Biochemist: The target is a hemerythrin domain-containing protein from Hamadaea, possibly a single domain of it: MTVTDPESWESEEWGGRSIARVLADEHTRLQTLLEDALTATGAVTTGTTETRQIADAFIAAMSRHLSAEEQELYPAARTALDNGDRIVDDEIEADREILRVLADLHKADPDGAEFAALLARADLHLRRHVRTADEDIYPELRRRLDREEQVKLGNRIDIFEEAAPTRPHPNTPSTPPLNKVVDPALGTIDKMRDVLSGRKTRPQDL

The starting minibinder is: MKKFKVTFESGDEVETFELDASDGKAKLDLVLNGGSEIVPVYVNMNPDKSAESLLKDLQTIVKVLDKDIKVTVEEIED

Structural biologist: Every structure and outcome here is computed by a prediction model, and no binding has been measured.

Biochemist: What does D66W do to the binder?

Structural biologist: The modelled interaction gets weaker. D66, in a binder loop, forms a salt bridge with the target's R121. Tryptophan gives up that charge pairing, a likely cost, and the model can no longer place the binder reliably.

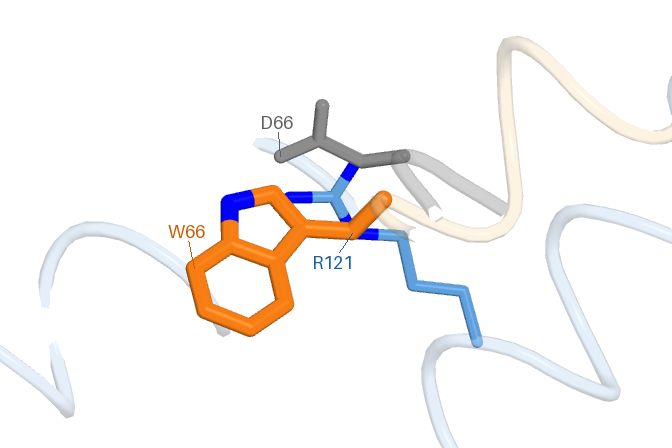
D66W beside the target's R121, with the old side chain gray, the new one orange and target residues blue. The close-ups each come from a single predicted structure, whose polar contacts are dashed; some don't hold up in repeat predictions, and the text doesn't count them.

Biochemist: And I61H?

Structural biologist: Predicted affinity is lower. I61, on the binder's helix, rests against the target's A113 and A117. The variant's position is uncertain, but a polar ring plausibly suits those methyl groups less well.

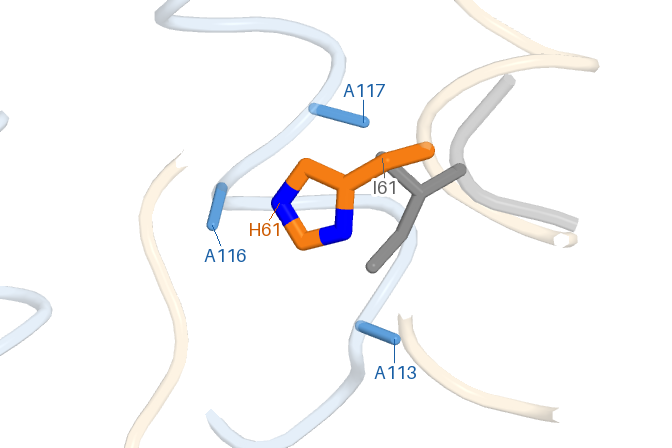
I61H with the target's A113, A116 and A117.

Biochemist: How does E37Q fare?

Structural biologist: It is less likely to bind, by the model, and has no dependable placement. E37, on the binder's fourth strand, lies against the target's L124. Glutamine is similar in size, so the lost charge may matter on this arginine-rich target helix, although the parent shows no salt bridge there.

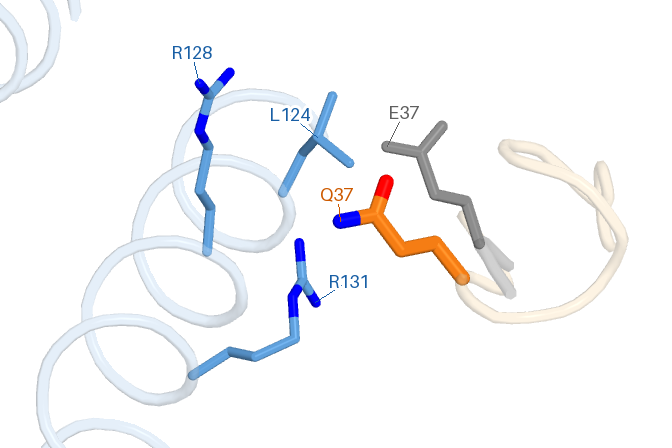
E37Q with the target's L124, R128 and R131.

Biochemist: What about K25H?

Structural biologist: The modelled interface deteriorates. From a binder loop, K25 hydrogen-bonds to the backbone of the target's T41 and leans on T41 and G42. Histidine may lack the reach, though the variant's geometry is too uncertain to tell.

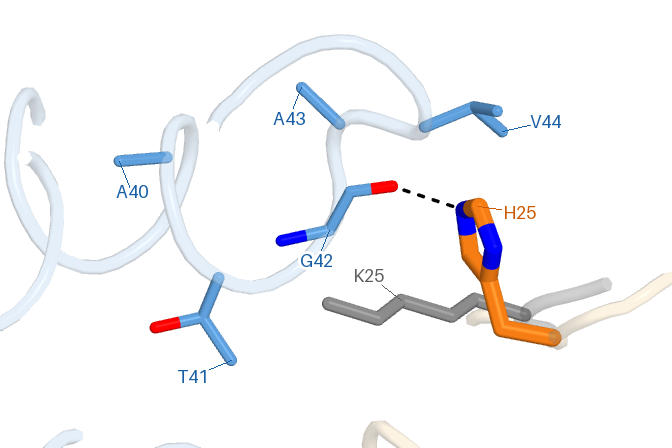
K25H with target residues A40 through V44.

Biochemist: What happens with Y42M?

Structural biologist: It is expected to be a weaker binder, with no clear binding position. Y42, on the fourth strand, touches the target's L38, G42 and A116 and hydrogen-bonds to the L38 backbone. Methionine has neither the ring nor the hydroxyl, and either could be missed.

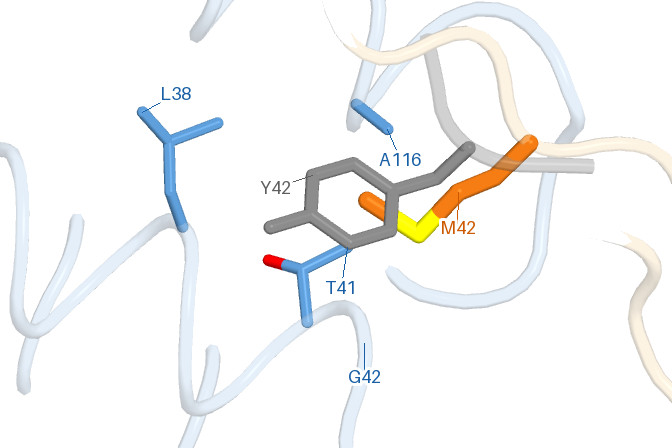
Y42M with the target's L38, T41, G42 and A116.

Biochemist: And V64M?

Structural biologist: Predicted affinity is much lower. V64, on the binder's helix, nestles among the target's E114, A117 and L118, and its backbone hydrogen-bonds to R121. The model finds no convincing arrangement for the variant, perhaps because methionine is too long for the space.

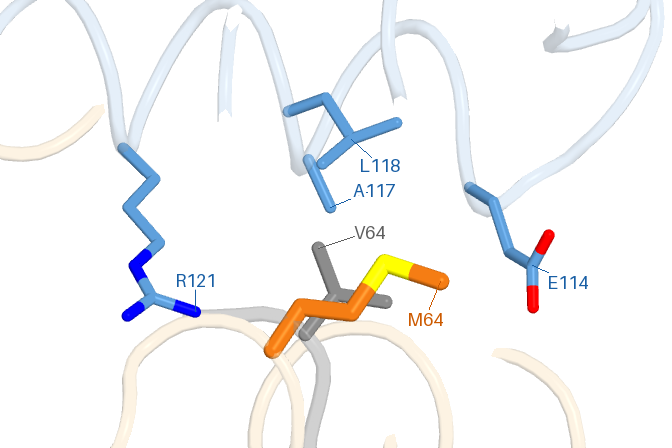
V64M laid onto the parent's pose, with the target's E114, A117, L118 and R121.

Biochemist: What does L65D do?

Structural biologist: The modelled interaction gets far weaker, and the placement becomes unreliable. L65, on the same helix, covers the target's A117, A120 and R121. Aspartate probably strips away nonpolar contact and puts a charge against the alanines, which the nearby arginine apparently cannot offset.

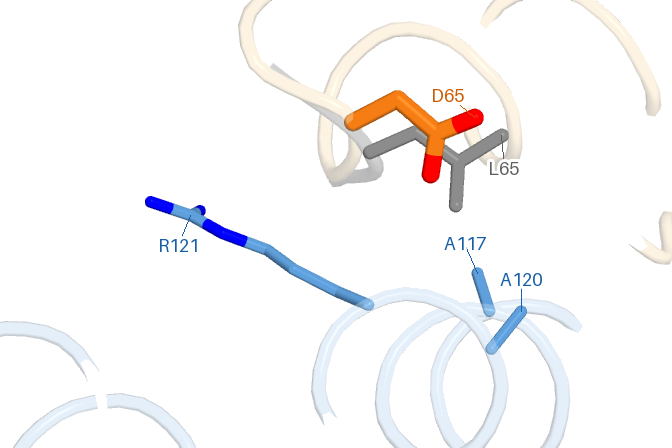
L65D laid onto the parent's pose, with the target's A117, A120 and R121.

Biochemist: How about P40R?

Structural biologist: The modelled interface improves. On the fourth strand, proline sits against the target's L38 and A120, whereas arginine forms a salt bridge with the target's E35. That pairing may explain the gain, and removing a proline may also help the strand. This variant becomes the parent.

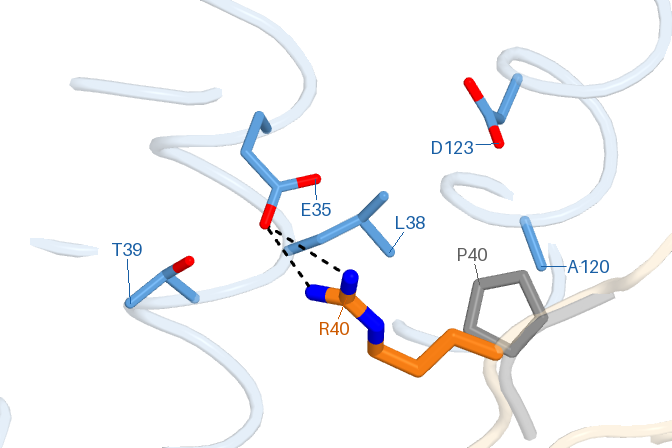
P40R with the target's E35, L38, T39, A120 and D123.

Biochemist: And Y42F on that parent?

Structural biologist: It is far less likely to bind, by the model, which cannot settle on a position for it. In this parent, Y42 contacts the target's G42 and A116 but no longer hydrogen-bonds to L38. The hydroxyl seems to matter, yet these contacts don't show why.

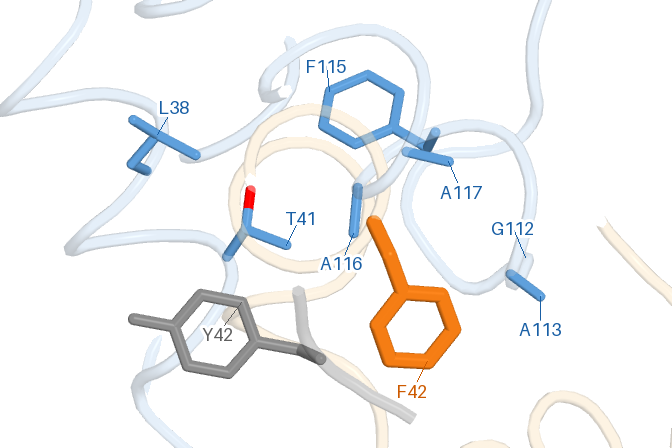
Y42F laid onto the parent's pose, with target residues including L38, T41, A113 and A116.

Biochemist: What comes of I38T?

Structural biologist: Predicted affinity is higher. I38, on the fourth strand, has no consistent target contact, while T38 hydrogen-bonds through its backbone to the target's R127. The side chain's effect is therefore probably indirect, perhaps letting the strand sit differently. The parent now carries P40R+I38T.

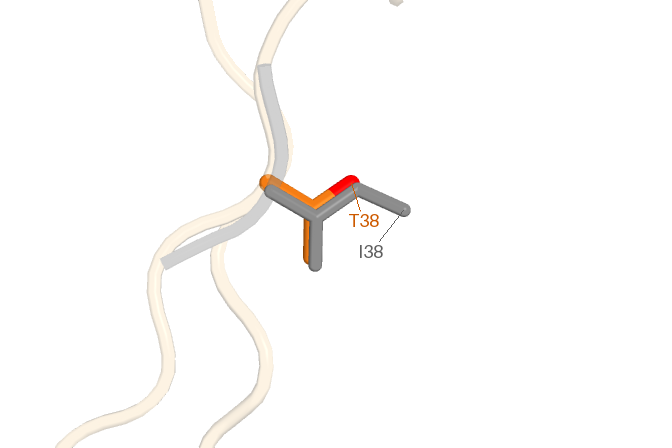
I38T, with no target residue close enough to be drawn.

Biochemist: What about G34V?

Structural biologist: It is expected to be a much stronger binder. G34, on the third strand, makes no lasting target contact, but valine meets the target's L124, and the binder adopts a different pose. In it, the third strand pairs backbone to backbone with the target's strand around D190 to R193. Valine adds nonpolar surface and favors strand geometry, and either could encourage this arrangement. G34V joins the parent.

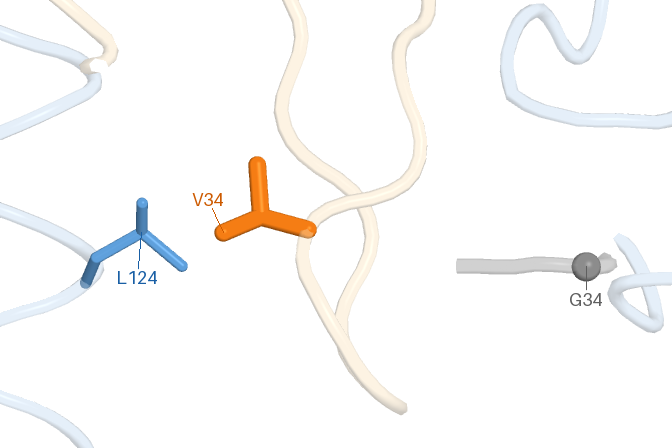
G34V with the target's L124, the old binder laid onto the new pose.

Biochemist: And S10V?

Structural biologist: The modelled interface deteriorates sharply. S10, on the first strand, only grazes the target's T188, and valine holds no contact. The binder shifts: its V34 leaves L124, and its K27 loses the target's T41 and G42. Its K25 bonds to the T41 backbone, R40 pairs with E35 and T60 touches A113, apparently without compensating. Serine's faint contact doesn't explain so large an effect.

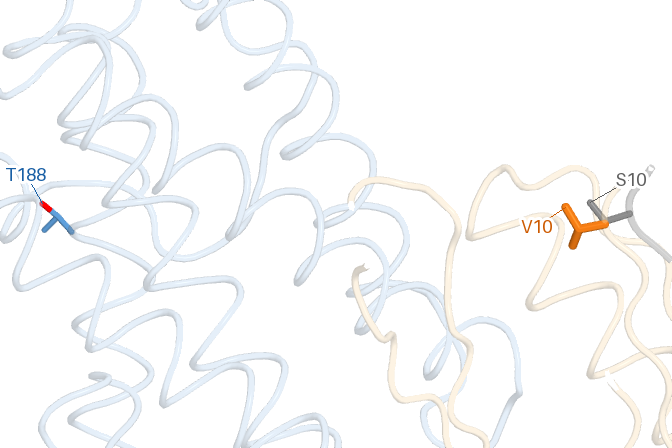
S10V with the target's T188.

Biochemist: How does E13R fare?

Structural biologist: Predicted affinity is about the same. E13, on the second strand, just brushes the target's G187 and T188. Arginine lies against T188 and I189 as the pose shifts, but the added contact brings no clear gain, so the parent keeps E13.

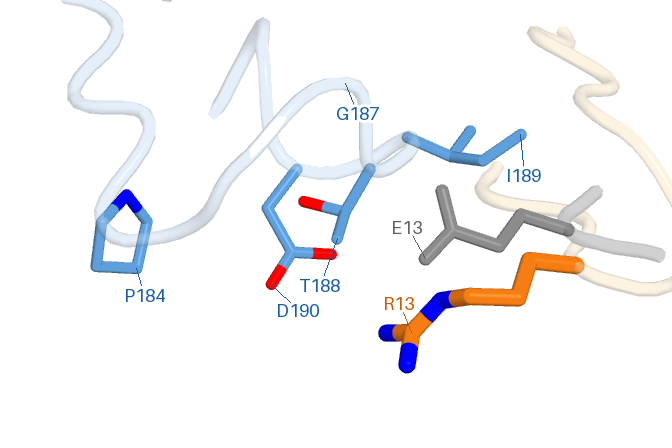
E13R with target residues including G187, T188 and I189.

Biochemist: What does R40D do?

Structural biologist: The modelled interaction gets much weaker. In the parent's current pose, the binder's R40 sits near a like charge, the target's R193, so an acid might seem attractive. Yet aspartate makes only glancing contact with the target's A120, and the binder takes another pose. Arginine outperforms both proline and aspartate here, for reasons the current contacts leave unclear.

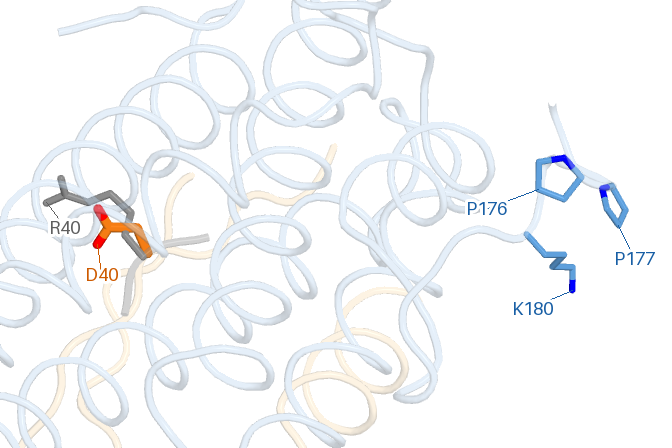
R40D with the target's P176, P177 and K180.

Biochemist: And V6S?

Structural biologist: The variant is less likely to bind, by the model. V6, on the first strand, presses against the target's M192. Serine loses that contact and the pose shifts, suggesting that the methionine needs a nonpolar partner.

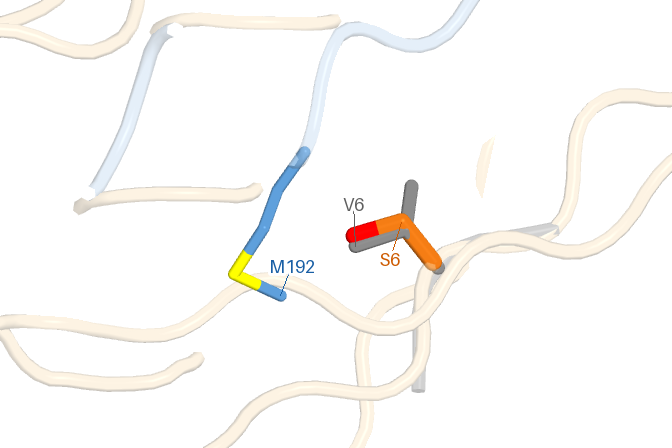
V6S with the target's M192.

Biochemist: What about I61L?

Structural biologist: Predicted affinity is far lower. The binder's I61 touches both A113 and A117 of the target, while leucine keeps only A117. As the pose shifts, the binder's V41 also loses A117, and its N44 loses a hydrogen bond to D111. With histidine also disfavored, this site seems to need isoleucine's shape as well as its nonpolar character.

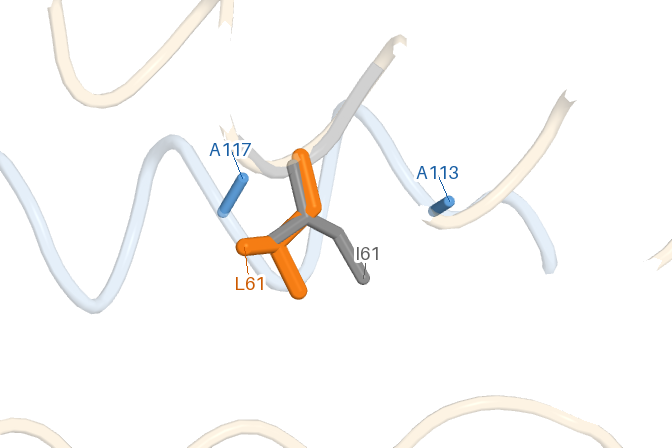
I61L with the target's A113 and A117.

Biochemist: Which design comes out best overall?

Structural biologist: The one carrying P40R+I38T+G34V, which has a confidently modelled interface and is expected to bind far more strongly than the start. Its sequence is: MKKFKVTFESGDEVETFELDASDGKAKLDLVLNVGSETVRVYVNMNPDKSAESLLKDLQTIVKVLDKDIKVTVEEIED

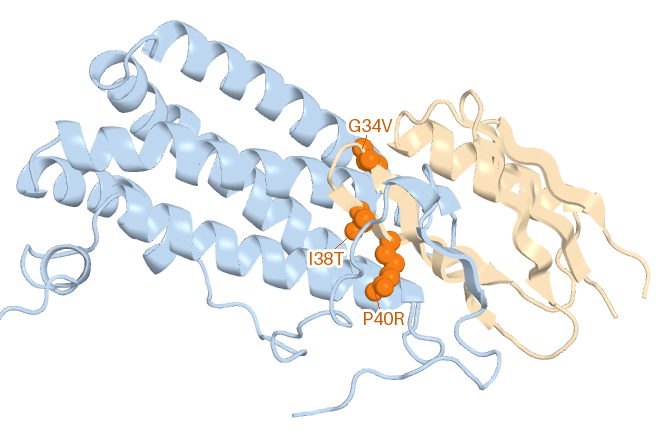
The final complex, target pale blue and binder pale orange, with side chains that differ from the start as orange spheres.

Biochemist: So what does this target want from a binder?

Structural biologist: The predictions favor covering two surfaces. One is the target's helix from A113 to R131. Its alanines and leucines take closely fitted nonpolar side chains from the binder's V34, V39, V41, I61, V64 and L65. Around them, the binder's E37 forms salt bridges with R127 and R131, the T38 backbone bonds to R127, and N44 bonds to D111.

The other is the target's stretch from G187 to V195. The binder's K27, D29 and V31 pair with its backbone, and D29 adds a salt bridge to R193. The binder's V6, F8, F17, L19, L28, L30 and L32 supply nonpolar cover for I189 and M192, although only V6 is probed by mutation. K27 and Y42 also reach the target's T41 and G42.

The predictions disfavor polar replacements at binder positions 6, 61 and 65, reshaped side chains at 61 and 64, and removing the acid at 37. On the starting design, they also prefer K25 and D66 to the replacements tried. Finally, they favor keeping S10, R40 and Y42, whose contacts understate their importance: even a conservative swap, or one that relieves an apparent charge clash, can sharply lower predicted affinity.